Designing an antibody Fv against a 4Fe-4S ferredoxin-type protein

The target is a 4Fe-4S ferredoxin-type domain-containing protein, or possibly one domain of it, and the binder is an antibody Fv.

Target sequence: MTKIKHFRDKCIGCAYCVEIAPEFWKMNMEDGRCDLVGSARNRSWFELEIFQDEVERNRKVAAICPGKCIRIETK

Starting design: VH: QVQLVQSGAEVKKPGASVKVSCKAFGYTFTDDAIHWVRQAPGQGLEWVGWILPILDLKRYAQKFQGRVTMTRDTSISTAYMELSRLRSDDTAVYYCARSEYDNFHGFDSWGQGTMVTVSS VL: DIQMTQSPSSVSASVGDRVTIACQASQYITDKLNWYQQRPGKAPQLLIYKATNLQSGVPSRFSGSGSGTDFTLTINSLQPEDFATYYCQQLFGSIATFGGGTKLEIK

The site combines helical residues (Y16, V18, E19, I20, I64), strand residues (M27, G32) and loops (I12 to A15, M29 to D31, C65, P66). Target residues have no prefix, while H: and L: mark the binder's heavy and light chains, each numbered sequentially. Each variant is compared with the parent sequence, the best design so far. All structures and outcomes here are model predictions, not experimental findings.

1. Problem: H:Y101 hydrogen-bonds to the I64 backbone, packs against I64 and P66, and bonds to Y16 through its own backbone. H:G106 and L:L91 make no steady target contact. What does H:Y101H + H:G106Y + L:L91D do? Solution: It scores about level with the parent sequence, which stays. The histidine keeps the packing without the hydrogen bonds. H:H105 gains a bond to the C14 backbone, while H:D102 loses its packing with P66 and H:F104 with G13. Gains and losses may cancel.

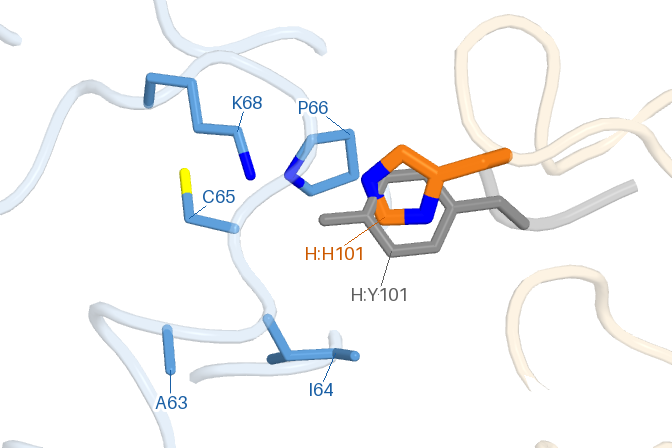
H:Y101H, with the old side chain gray, the new one orange and target residues including I64 and P66 blue. Throughout, dashed lines are the polar contacts of just the one model drawn; the discussion ignores those that don't recur across predictions.

2. Problem: H:L52 rests against Y16 and I64, and H:R59 forms a salt bridge with E19. How does H:L52Y + H:R59I fare? Solution: It scores far below the parent sequence, and no reliable binding geometry emerges. Isoleucine cannot pair with the charge of E19, and tyrosine may crowd the leucine's space, so either could be responsible.

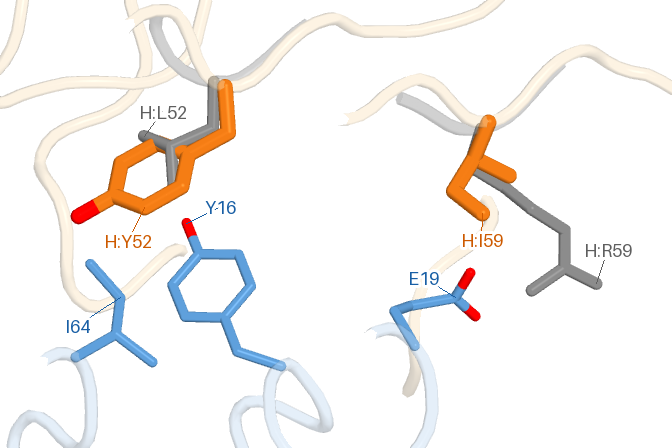
H:L52Y + H:R59I overlaid on the parent's pose, with Y16, E19 and I64.

3. Problem: H:K58 grazes E19, L:Q27 grazes M29, and L:S94 touches and hydrogen-bonds to E19. What follows from H:K58N + L:Q27Y + L:S94N? Solution: The variant is computed to be strongly unfavorable, and its placement is uncertain. The serine is the most engaged of the three, which makes its replacement a plausible but unproven cause.

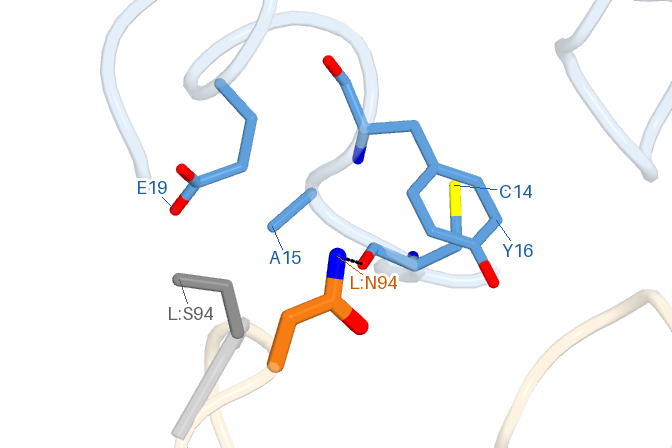
L:S94N beside target residues C14, A15, Y16 and E19.

4. Problem: H:Y101 contacts Y16, I64 and P66, L:F92 lies against M29 and G32, and L:S94 meets E19. Where does H:Y101W + L:F92A + L:S94V land? Solution: It underperforms badly in silico, leaving no dependable contacts to inspect. Tryptophan adds bulk, alanine removes packing surface and valine removes a hydroxyl, any of which might disturb the fit.

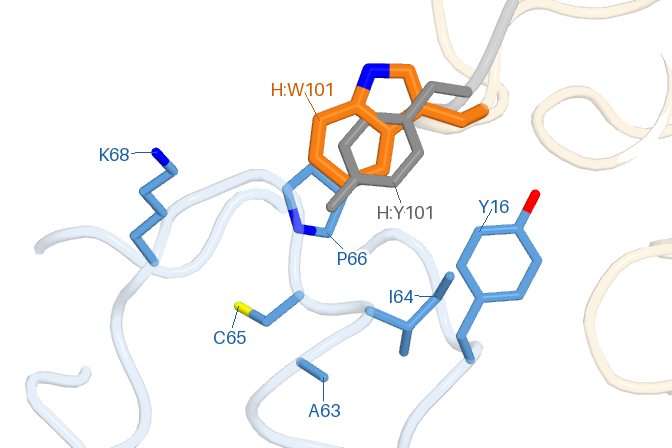
H:Y101W with target residues Y16, I64 and P66.

5. Problem: H:R59 pairs with E19, H:N103 hydrogen-bonds to Y16, and H:F104 covers I12, G13 and C14. What is the effect of H:R59L + H:N103W + H:F104R? Solution: This variant scores far below the parent sequence and cannot be placed with confidence. Removing the partner of E19 while putting a charge against a largely nonpolar patch is probably costly.

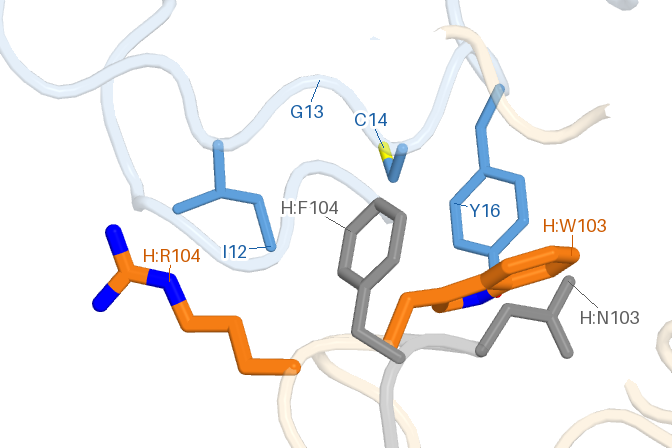
H:N103W + H:F104R with I12, G13, C14 and Y16 of the target.

6. Problem: H:N103 hydrogen-bonds to Y16, and L:K32 to the I12 backbone. What happens with H:N103Y + L:K32Y? Solution: The pair is computed to be highly unfavorable. The model settles on no clear arrangement, but rigid aromatic rings may fit poorly where slimmer polar side chains sit.

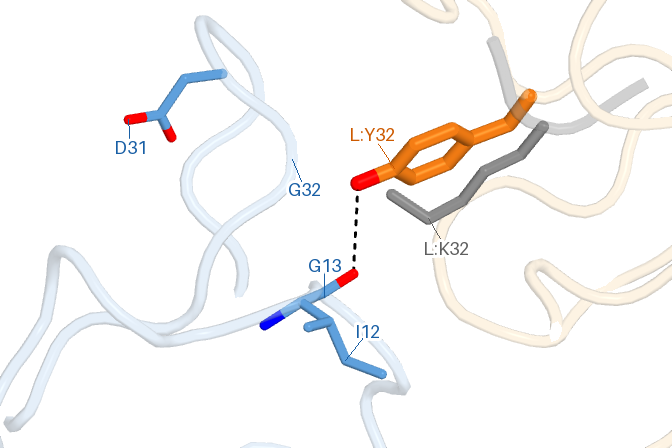
L:K32Y near target residues I12, G13, D31 and G32.

7. Problem: H:D102 leans on I12 and P66, while L:T30 only brushes D31 and G32. How does H:D102P + L:T30I compare? Solution: It underperforms in silico, and its contacts are uncertain. Proline restricts the backbone and could reshape CDR-H3, the third heavy-chain binding loop, although the isoleucine may also contribute.

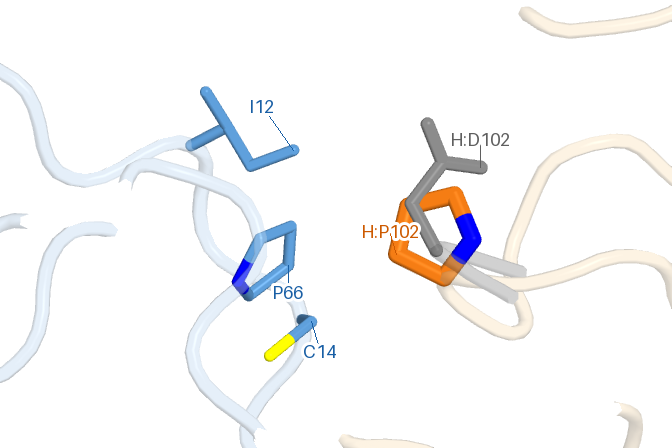
H:D102P alongside target residues I12, C14 and P66.

8. Problem: The ring of L:F92 packs against M29 and G32. What does adding a hydroxyl through L:F92Y do? Solution: The variant scores far below the parent sequence, with no trustworthy pose. This substitution alone accounts for the drop, perhaps because the rigid ring holds the hydroxyl where it has neither room nor a partner.

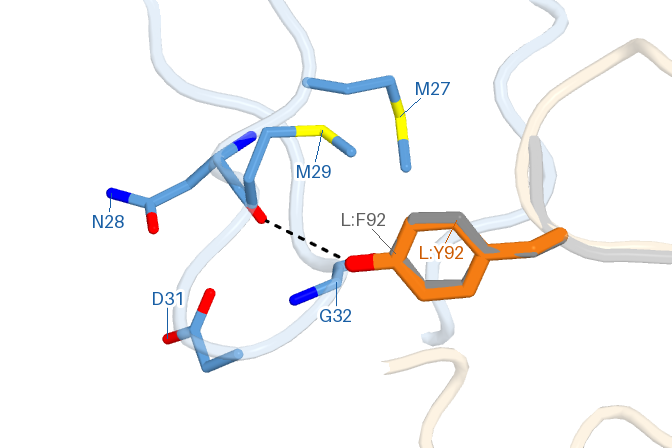
L:F92Y with target residues M27, M29, D31 and G32.

9. Problem: H:R59 lies against E19 and pairs with its charge. How does H:R59Y fare? Solution: It is computed to be strongly unfavorable, and the complex is poorly defined. Tyrosine, like the isoleucine and leucine tried earlier, is neutral, which suggests that E19 needs a positive partner here.

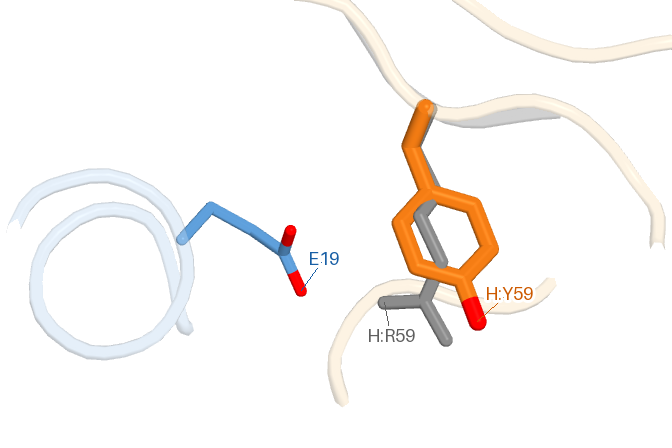
H:R59Y and target residue E19.

10. Problem: H:Y101 engages Y16, I64 and P66, and L:K32 bonds to the I12 backbone. What comes of H:Y101D + L:K32R? Solution: It underperforms by a wide margin in silico and yields no reliable structure. Aspartate probably suits nonpolar I64 and P66 poorly, and arginine may be too bulky beside I12, but the effects cannot be separated.

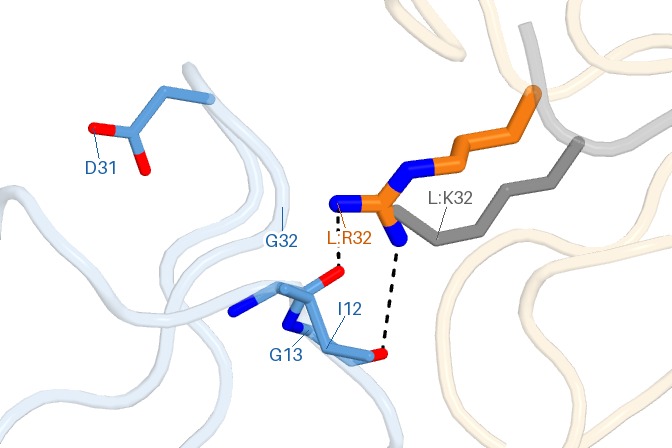
L:K32R beside I12, G13, D31 and G32 of the target.

11. Problem: L:S94 touches E19 and hydrogen-bonds to it. What does L:S94Q change? Solution: The variant scores below the parent sequence, with its placement unresolved. Glutamine can also form hydrogen bonds, so size is the likelier obstacle, a reading consistent with the asparagine and valine variants.

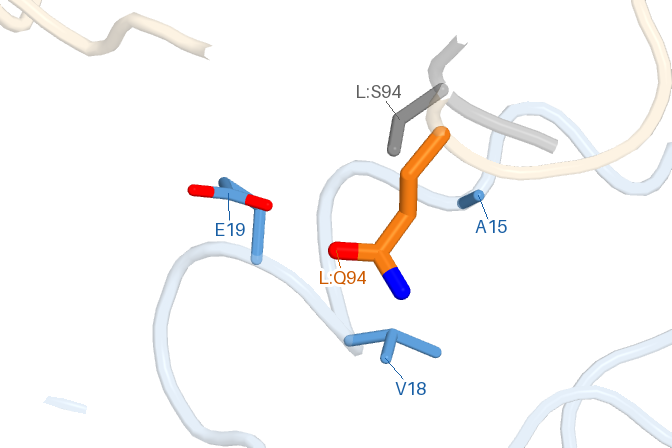
L:S94Q with target residues A15, V18 and E19.

12. Problem: H:L55 contacts I64, and H:L57 contacts E19 and I20. How does H:L55Y + H:L57M perform? Solution: It is computed to be unfavorable, and no firm contacts can be assigned. Compact, branched leucines may match these helical surfaces better than a ring or a flexible chain does.

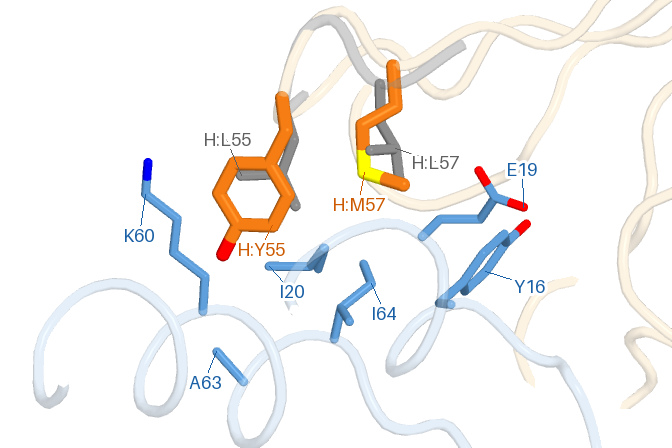
H:L55Y + H:L57M near target residues Y16, E19, I20 and I64.

13. Problem: H:R59 pairs with E19, H:Y101 meets Y16, I64 and P66, and L:Q27 skims M29. What about H:R59K + H:Y101W + L:Q27I? Solution: This combination underperforms in silico, and its geometry is doubtful. Lysine keeps the charge but may lack arginine's reach, or the cost may lie elsewhere, such as in the large tryptophan.

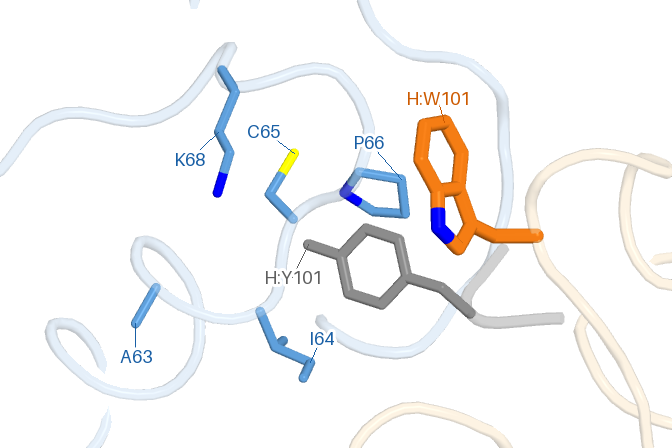
H:Y101W overlaid on the parent's pose, with I64, C65 and P66.

14. Problem: H:Y101 touches Y16, I64 and P66, while H:G106 has no lasting target contact. What results from H:Y101H + H:G106Y? Solution: It scores above the parent sequence, and both substitutions carry forward. The histidine retains the bond to the I64 backbone and the packing with I64 and P66, but not the bond to Y16. H:L57 and H:F104 now pack against Y16, and H:H105 bonds to the G13 backbone. H:D102 loses its packing with P66, and H:F104 with I12 and G13. H:Y106 makes no steady contact, so the pair may act by resettling CDR-H3. Variant 1 differs only by L:L91D, which therefore appears to cancel the benefit.

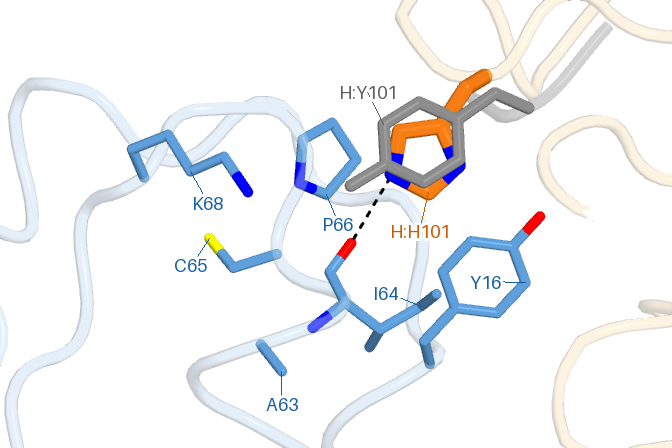
H:Y101H among target residues Y16, I64, C65 and P66.

15. Problem: H:L52 touches Y16 and I64, H:L57 touches Y16, E19 and I20, and H:H101 engages I64 and P66. Where does H:L52F + H:L57N + H:H101L land? Solution: It scores far below the parent sequence, without a convincing pose. A leucine side chain cannot bond to the I64 backbone, and the other substitutions may upset the nonpolar packing around Y16.

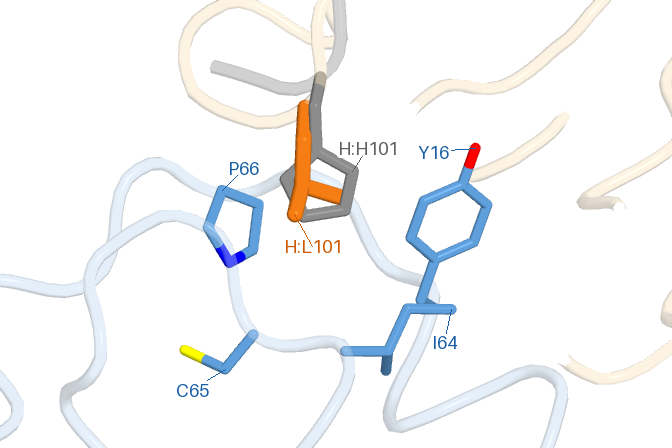
H:H101L with Y16, I64, C65 and P66 of the target.

16. Problem: H:A33 lightly touches Y16, L:F92 rests on M29 and G32, and L:A96 has no steady contact. How does H:A33P + L:F92K + L:A96G fare? Solution: It outperforms in silico and becomes the parent sequence. L:K92 hydrogen-bonds to the M29 and E30 backbones and lies along M29, D31 and G32. The proline still only grazes Y16, and the glycine has no steady contact. H:H105 leaves G13 to bond with the I12 backbone, where L:K32 also gains a bond. L:S94 bonds to the C14 backbone, and H:W50 loses its packing with E19. A flexible, positive donor plausibly suits the acidic loop, though no variant isolates the lysine.

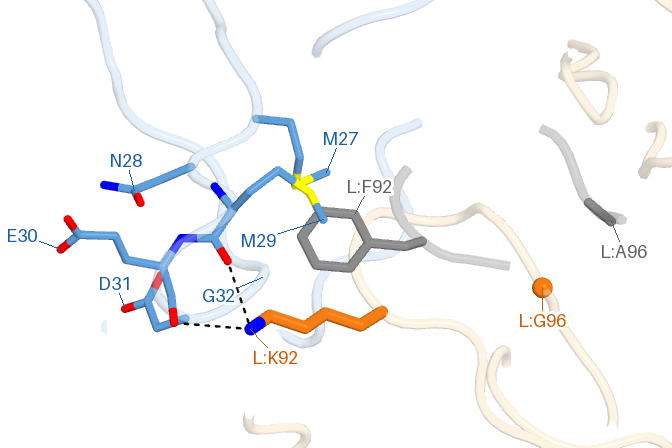
L:F92K + L:A96G with target residues M27 through G32.

17. Problem: H:D102 now only brushes I12 and P66, and L:T52 makes no stable contact. What does H:D102E + L:T52S do? Solution: It is computed to be favorable, and both substitutions are kept. The glutamate touches the same residues just as lightly and the serine adds no contact, so the contacts do not explain the gain.

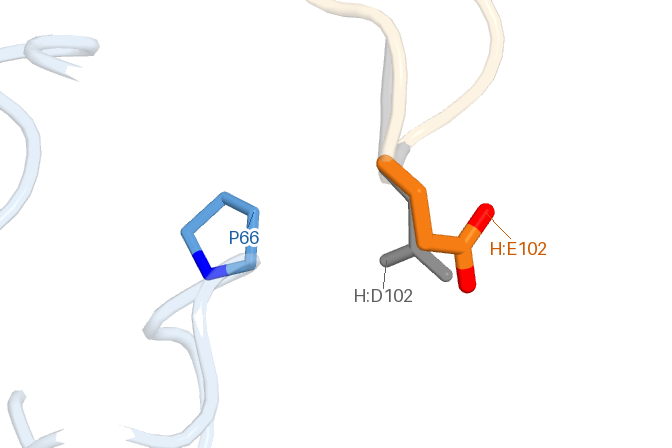
H:D102E beside target residue P66.

18. Problem: L:K32 hydrogen-bonds to the I12 backbone. What is the effect of L:K32G? Solution: The variant scores above the parent sequence and replaces it. Glycine makes no steady target contact, so the lysine's bond appears dispensable. Relief of crowding near I12 is one possible reason, and it would also fit the tyrosine and arginine variants.

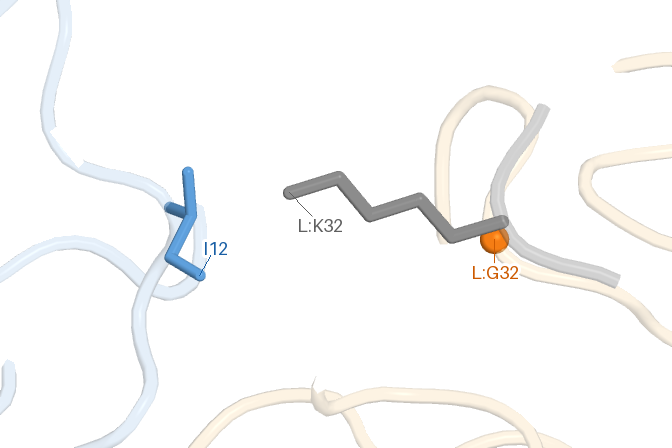
L:K32G beside target residue I12.

The best design overall is variant 18, which scores far above the start and carries H:A33P + H:Y101H + H:D102E + H:G106Y + L:K32G + L:T52S + L:F92K + L:A96G. Its interface is predicted with confidence.

Final design: VH: QVQLVQSGAEVKKPGASVKVSCKAFGYTFTDDPIHWVRQAPGQGLEWVGWILPILDLKRYAQKFQGRVTMTRDTSISTAYMELSRLRSDDTAVYYCARSEHENFHYFDSWGQGTMVTVSS VL: DIQMTQSPSSVSASVGDRVTIACQASQYITDGLNWYQQRPGKAPQLLIYKASNLQSGVPSRFSGSGSGTDFTLTINSLQPEDFATYYCQQLKGSIGTFGGGTKLEIK

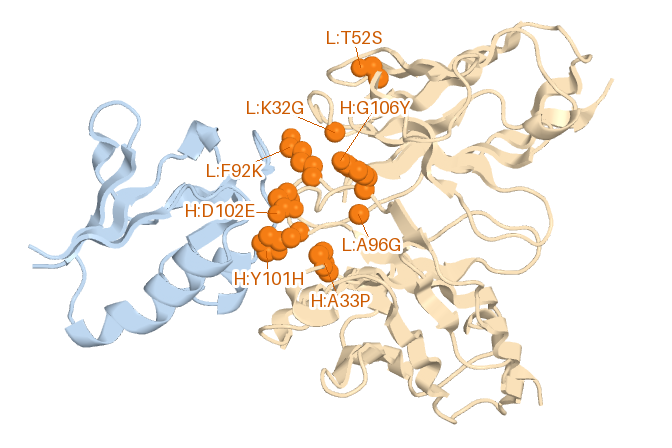
The whole final complex, with the target pale blue, the binder pale orange and side chains that differ from the start as orange spheres.

For this target, the predictions favor a nonpolar surface of H:W50, H:L52, H:L55 and H:L57 across Y16, E19, I20 and I64, with H:R59 supplying a salt bridge to E19 and the aromatic H:F104 covering C14 and Y16. Around that core, they favor polar residues that hydrogen-bond to the target's backbone: H:H101 at I64, H:H105 at I12, the small L:S94 at C14, and the flexible, positive L:K92 at M29 and E30. Glycine is preferred over lysine at L:32.

The clearest things to avoid, each tested alone, are tyrosine at H:59 or L:92 and glutamine at L:94, while a matched pair of variants argues against aspartate at L:91. Combined substitutions suggest, less firmly, avoiding aromatic rings at H:52 and H:55, large side chains at H:103 and L:32, proline at H:102, and tryptophan, aspartate or leucine at H:101.